# Redesigning a minibinder against UDP-N-acetylmuramoyl-tripeptide--D-alanyl-D-alanine ligase

The target is UDP-N-acetylmuramoyl-tripeptide--D-alanyl-D-alanine ligase from Candidatus Venteria ishoeyi.

Target sequence: MAGRLQAQAGLRNSRIFDDSYNANPGSLKAGLNVLANCPTPRRLVLGDMLELGEQAQELHAQVGQLAKQAGIERVLTLGELSLAATENFGSNAQHFSDKTALIAHLQQTLPENCQVLIKGSRGSAMEQVVRQLKIEPENG

Starting binder: MENYTLEELLSESKKLVEKLKKMGGMTEDELFNARAKIIYAASLGSREYAREVYDYLMEALEKAKEAAAQ

A model of the two together, with the target as the first chain:
Amino acid sequence: MAGRLQAQAGLRNSRIFDDSYNANPGSLKAGLNVLANCPTPRRLVLGDMLELGEQAQELHAQVGQLAKQAGIERVLTLGELSLAATENFGSNAQHFSDKTALIAHLQQTLPENCQVLIKGSRGSAMEQVVRQLKIEPENG
Amino acid sequence: MENYTLEELLSESKKLVEKLKKMGGMTEDELFNARAKIIYAASLGSREYAREVYDYLMEALEKAKEAAAQ
């Protein structure tokens, strides 16, 4: 199964952790702990996690706080629920309502050697962001 | 399945990563990814994931020993 924290090569010698399949608080915290142990610069890219039920708003807010506490330098968010993460993270967070704009921003601004965690539920289609940042093998 | 606890699986996996590094049994990217999976398993508290990581590292060690015997 894809999304079990698969590391992929990306633009500007980045490493992209595709964690876009698992949409629960435990796997999110685990992904953040992995990212926190990576070299700088580091980015969290968060789409909406749609499988969280009544607690969804609170859990997205907690993601922002957890990322801040982990020392992650920048958070980018997409979707209605993930806005709460942006607000709780504070400065160096940026919210997008349009996936194309998010992708373009990342393509233009991703620093050299960046470690990127991409998280969201299956229904948020965040694998599209992964696809646009990774380096495809020529013969595959 | 072995009777190793979660803590034992994580500890043994860390030792396996260092052993594979010293003997050249994994590339630097493979070693980095293995360490990331150990952190992920520990954070989840999942004995099942920790066992999968441990088993993968044991298979890699066995392959590396076979290659060294050539």

All structures and binding changes here are computed predictions, not measurements.

Round 1. After Y49F, the binder is predicted to gain affinity over the starting design. In binder helix 3, phenylalanine lies against target Arg4 as tyrosine did, so this contact needs no hydroxyl. Nearby adjustments may explain the gain: binder Asn33 acquires a hydrogen bond to target Arg15 and binder Tyr40 packs against target Asp19, although binder Phe32 leaves target Phe17. The variant becomes the incumbent, the design to beat.

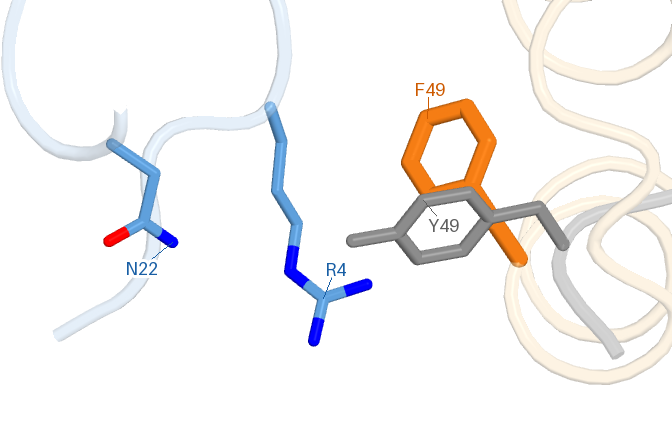
Y49F beside target Arg4 and Asn22, with the old side chain in gray, the new one in orange and target residues in blue. Here and below, any dashes link polar atoms that lie close in one sampled model; a bond that most other predictions lack is treated as absent in the text.

Round 2. With R47K, the binder ends up with about the same predicted affinity. This helix 3 substitution preserves the positive charge, and neither side chain makes a lasting contact with the target. The incumbent stays.

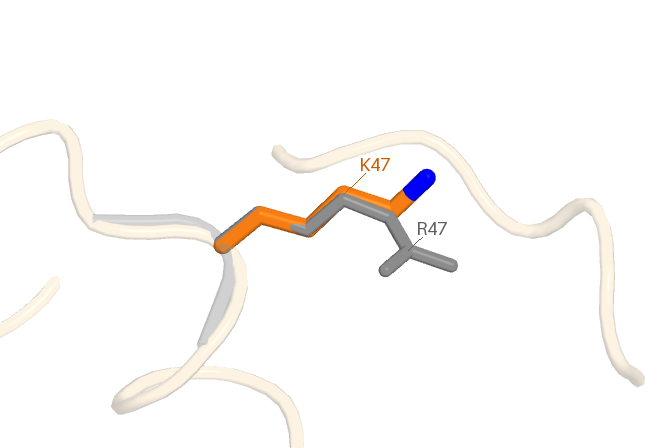
R47K, with no target residue near enough to draw.

Round 3. Relative to the incumbent, Y40T with S43I seems to strongly disfavor complex formation in the model. Both sit in binder helix 2, where Tyr40 covers target Leu5, Ala30, Gly31 and Val34 and hydrogen-bonds to Asp19, while Ser43 hydrogen-bonds to target Asn33. The variant has no reliable docked structure. Threonine cannot span the ring's footprint and isoleucine cannot replace serine's bond, so either could be responsible. Both are discarded.

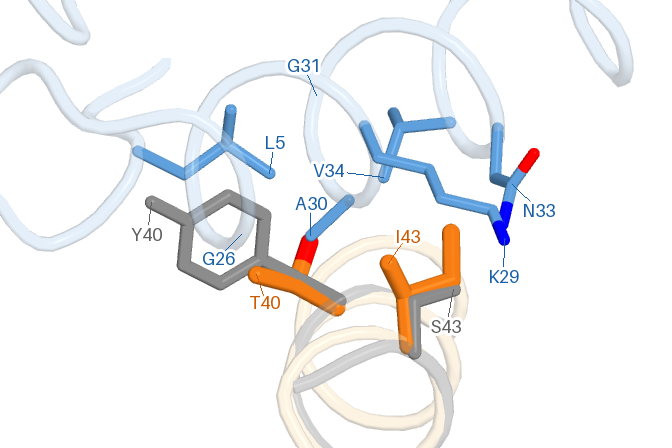
Y40T and S43I laid onto the earlier design's pose, near target Leu5, Ala30, Asn33 and Val34.

Round 4. For A36N with K37N, predicted affinity is improved. In binder helix 2, Lys37 only grazes the target's N-terminal loop, whereas asparagine hydrogen-bonds to the backbone of Arg4 and Leu5 there. A short amide suits such exposed peptide groups. Binder Asn36 keeps alanine's contact with target Phe17 and adds Val34. Binder Phe32 also shifts from target Pro39 toward Ala7 and Phe17, and binder Asn33 gives up its bond to target Arg15. The credit cannot be divided, and both substitutions carry forward.

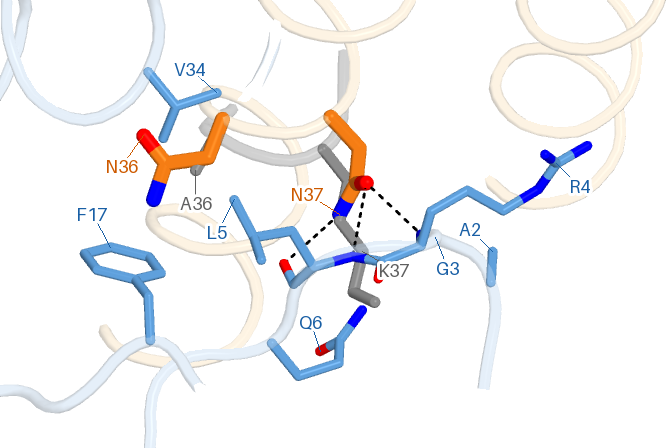
K37N and A36N with target Arg4, Leu5, Phe17 and Val34.

Round 5. After E52K, the binder is expected to match the incumbent in affinity. The charge reversal in helix 3 removes a salt bridge to target Arg4, leaving a lysine that just brushes target Ala2. Binder Asn37 also loses its bond to target Leu5. The salt bridge apparently adds little, perhaps because water competes well for exposed charges. Glu52 is retained.

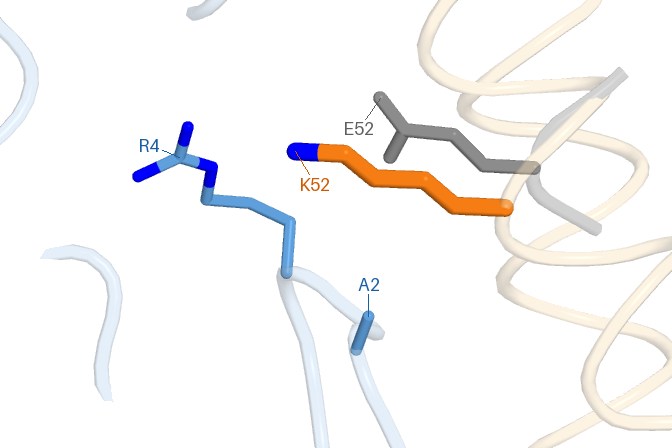
E52K beside target Ala2 and Arg4.

Round 6. With N33H and Y40E, the binder ends up binding worse in the prediction. Binder His33, in helix 2, keeps asparagine's bond to the backbone of target Ala7 but loses the one to Gln6. Binder Glu40 touches only target Leu5, abandoning Arg4, Ala30, Gly31 and Val34. Binder Asn37 loses its bond to target Leu5, and binder Leu44 leaves target Gly26. A carboxylate is plausibly a poor cover for this largely nonpolar patch, though histidine may share the blame. Neither is kept.

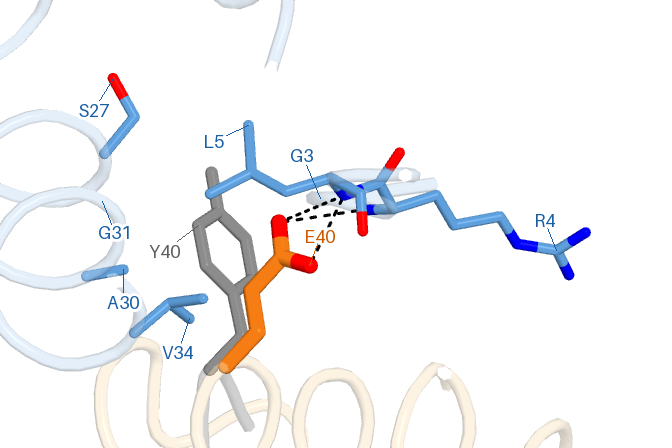
Y40E among target Leu5, Ala30, Gly31 and Val34.

Round 7. Relative to the incumbent, N36I with L44I is predicted to disfavor complex formation. Binder Ile36 meets target Phe17 and Val34, just as asparagine does. Farther along helix 2, Leu44 rests on target Gly26 and Ala30, which isoleucine hardly reaches, and binder Tyr40 slips off target Gly31. Isoleucine branches closer to the backbone than leucine, which may fit this shallow surface less well. The incumbent stands.

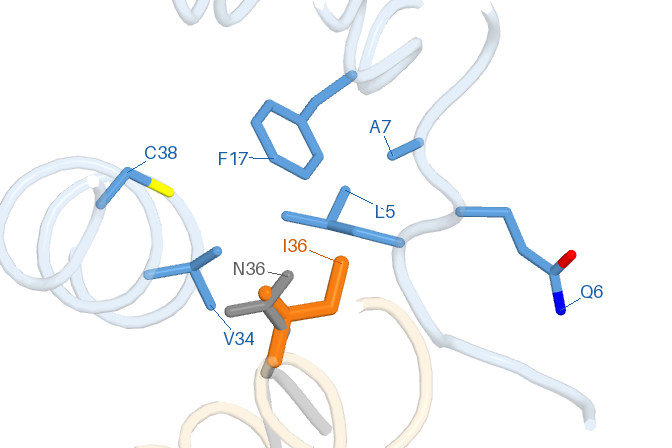
N36I near target Phe17, Val34 and Cys38.

Round 8. For Y40F with S43Q, predicted affinity is severely compromised. The model cannot settle on a bound arrangement. Phenylalanine preserves the ring at binder position 40, while glutamine puts a much longer side chain where Ser43 fits against target Ala30 and Asn33. Crowding at position 43 is a reasonable suspicion, but the missing tyrosine hydroxyl cannot be excluded. Both substitutions are dropped.

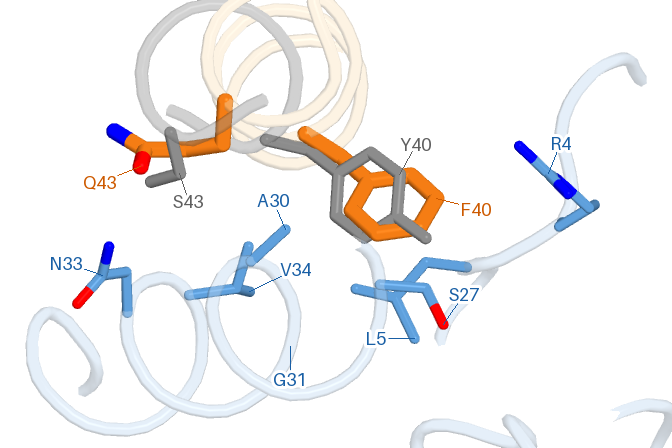
Y40F and S43Q with target Leu5, Ala30, Asn33 and Val34.

Round 9. After F32W and S43F, the binder shows a large predicted loss in affinity. Phe32, in binder helix 2, normally nestles among target Ala7, Arg15, Phe17 and Cys38. Tryptophan needs more room there, and phenylalanine at binder position 43 replaces a small hydrogen-bonding group with a bulky ring. No dependable complex emerges, so neither possible clash can be confirmed. The incumbent remains.

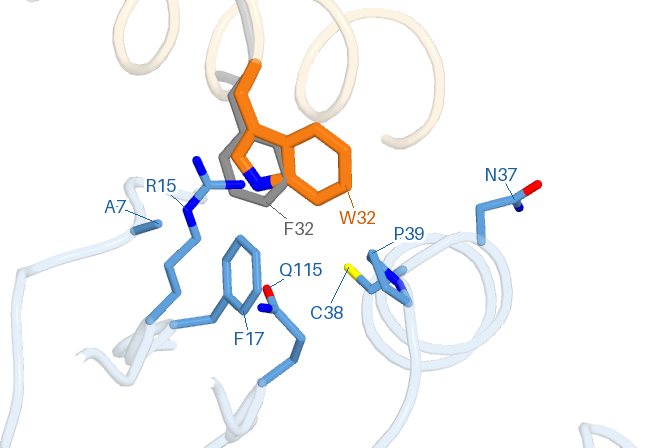
F32W among target Ala7, Arg15, Phe17 and Cys38.

Round 10. With R47K, now tested on the updated incumbent, the binder ends up binding about as well as before in the model. Neither residue steadily engages the target, so the changes made elsewhere have given this position no evident role. Arg47 stays.

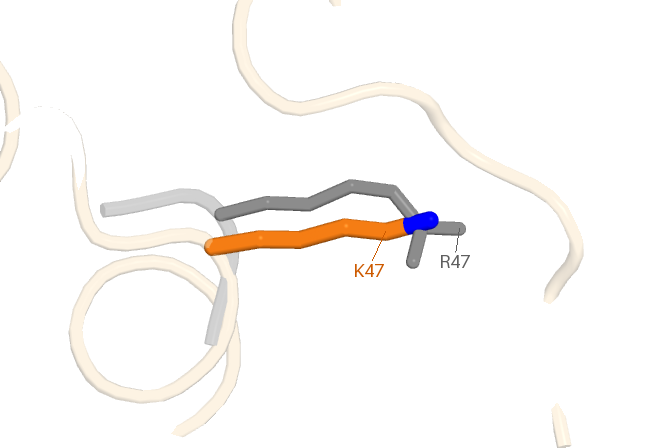
R47K, with no target residue within drawing range.

Round 11. Relative to the incumbent, M1S with A42G is predicted to favor complex formation. Neither the binder's N-terminal residue nor position 42 in helix 2 holds a contact with the target, before or after. The contacts do not explain this gain. Both substitutions enter the incumbent.

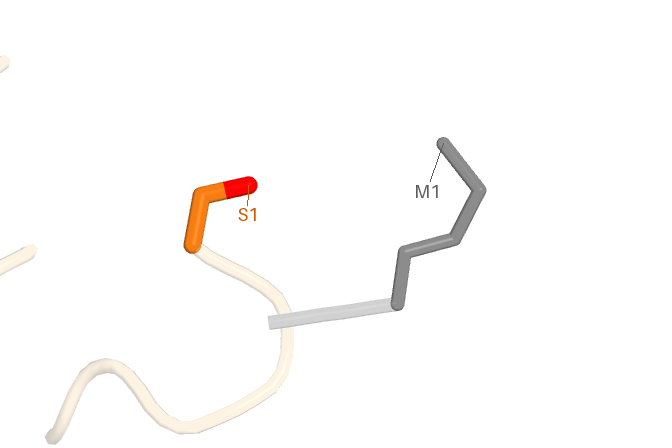
M1S, with the old binder laid onto the new pose and no target residue close enough to draw.

Round 12. For F49Y, predicted affinity is improved. The binder's ring still lies against target Gly3 and Arg4, and tyrosine adds a hydrogen bond to the Arg4 backbone. This reverses round 1, but the starting tyrosine made no such bond. Intervening substitutions, perhaps binder Asn37 holding the same loop, may have given the hydroxyl a partner, so a rejected residue can deserve another test. Tyr49 is adopted.

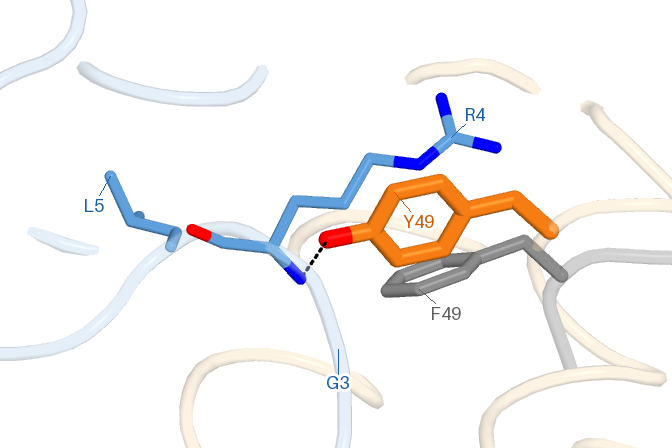
F49Y beside target Gly3, Arg4 and Leu5.

Round 13. After N36Y and Y56G, the binder is expected to lose much of its affinity. Binder Tyr36 extends asparagine's contact with target Val34 to Phe17 and Cys38, but binder Phe32 loses target Cys38 and binder Ile39 loses target Asn33. In helix 3, glycine all but removes the packing of Tyr56 on target Met1 and Ala2, and may destabilize the helix. Binder Val53 and Leu57 now touch target Ala2, and binder Tyr49 bonds to the target Leu5 backbone, yet these additions evidently do not compensate. The pair is rejected.

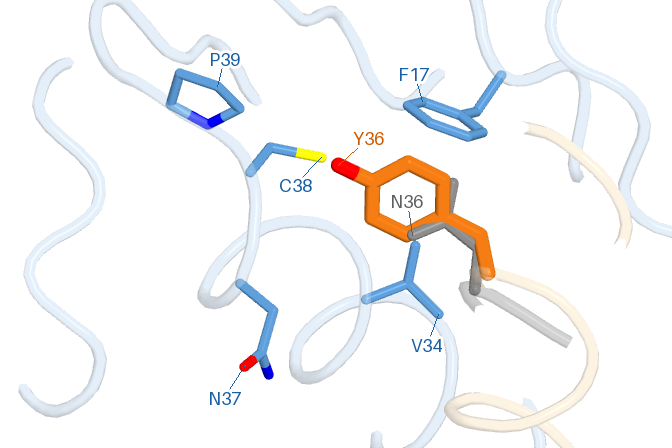
N36Y near target Phe17, Val34 and Cys38.

Round 14. With K22A and S43T, the binder ends up with stronger predicted binding. Binder Thr43 retains serine's hydrogen bond to target Asn33 and its packing on Ala30 and Asn33, while also reaching Lys29. Binder Leu44 picks up target Gly26, and binder Val53 picks up target Ala2. Threonine probably helps by adding a methyl group without sacrificing the hydroxyl. Position 22, in binder helix 1, stays clear of the target, though an indirect contribution is possible. Both carry forward.

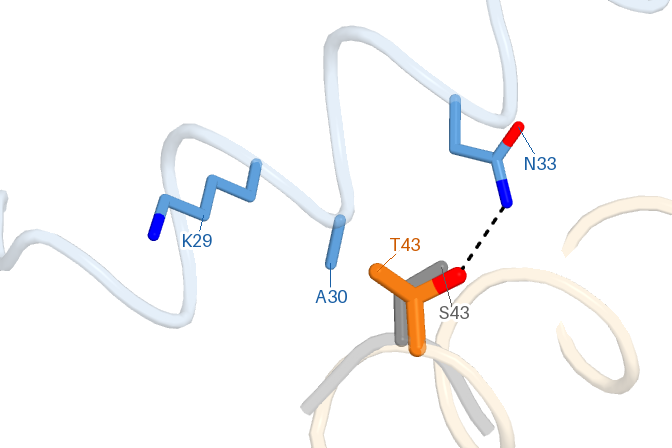
S43T against target Lys29, Ala30 and Asn33.

Round 15. Relative to the incumbent, D29M with N33F seems to heavily disfavor complex formation in the model. In binder helix 2, Asp29 forms a salt bridge with target Arg15, and Asn33 hydrogen-bonds to target Gln6 and the Ala7 backbone. The nonpolar replacements can reproduce none of this, which may be why no credible bound structure appears. Neither is kept.

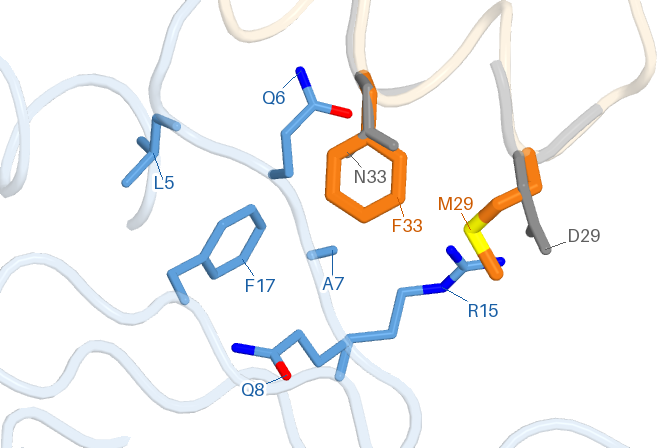
N33F and D29M laid onto the earlier design's pose, near target Gln6, Ala7 and Arg15.

Round 16. For D29W with Y40L, predicted affinity is compromised. Binder Trp29 trades the salt bridge for packing on target Ala7, Gln8, Ala9 and Arg15. Binder Leu40 keeps target Leu5, Ala30 and Val34 but misses Ser27 and Gly31. Binder Thr43 also loses packing on target Lys29 and Asn33, and binder Leu44 leaves target Gly26. A nonpolar side chain alone may be insufficient at position 40, although tryptophan's effect is not isolated. The incumbent holds.

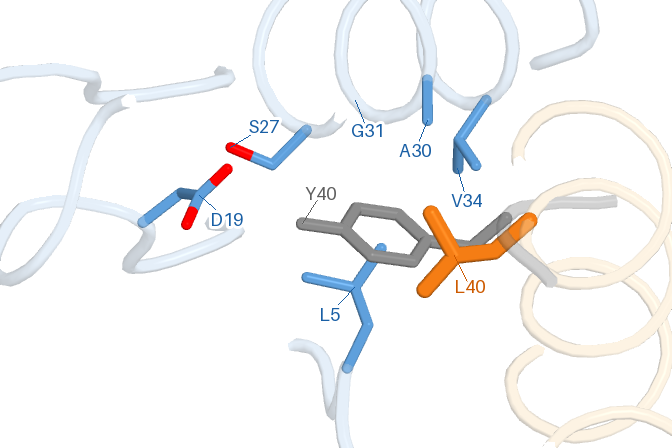
Y40L among target Leu5, Ser27, Ala30, Gly31 and Val34.

Round 17. After D29E, the binder is predicted to be on a par with the incumbent. The longer acid loses the salt bridge to target Arg15 and only skims target Ala7. That bridge therefore looks dispensable, suggesting that its removal alone does not explain rounds 15 and 16. Asp29 stays.

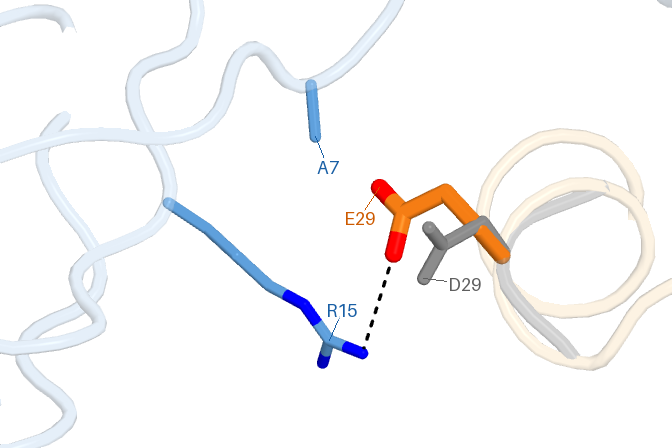
D29E beside target Ala7 and Arg15.

The best design is the incumbent from round 14, carrying M1S, K22A, A36N, K37N, A42G and S43T, with Tyr49 restored. It is predicted to bind far better than the starting design, through a confidently modelled interface.

Final binder: SENYTLEELLSESKKLVEKLKAMGGMTEDELFNARNNIIYAGTLGSREYAREVYDYLMEALEKAKEAAAQ

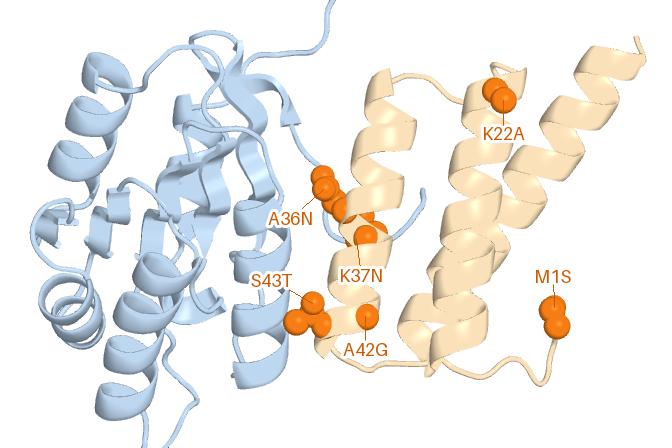
The whole final complex, with the target in pale blue, the binder in pale orange and side chains that differ from the start as orange spheres.

Against this target, the predictions favor close packing by binder helix 2 along the target helix spanning Gly26 to Asn37. Binder position 40 suits a broad tyrosine ring, position 43 a small hydroxyl-bearing residue such as threonine, and position 44 a leucine, with Ile39 alongside. Binder Phe32 and the modestly sized Asn36 cover the area around target Phe17.

Along the target's N-terminal loop, the predictions favor neutral hydrogen-bonding side chains: binder Asn33, Asn37 and Tyr49 all engage its backbone, while binder Val53 and Tyr56 pack against its tip. The salt bridges from binder positions 29 and 52 appear to matter little, as does the choice of arginine or lysine at 47.

The predictions argue against bulky residues at binder position 43, replacing Tyr40, changing Asn33 to a ring, enlarging Phe32, putting large hydrophobic residues at 36, and altering Leu44 or stripping away Tyr56. These warnings all come from paired substitutions, so each is an inference about its position.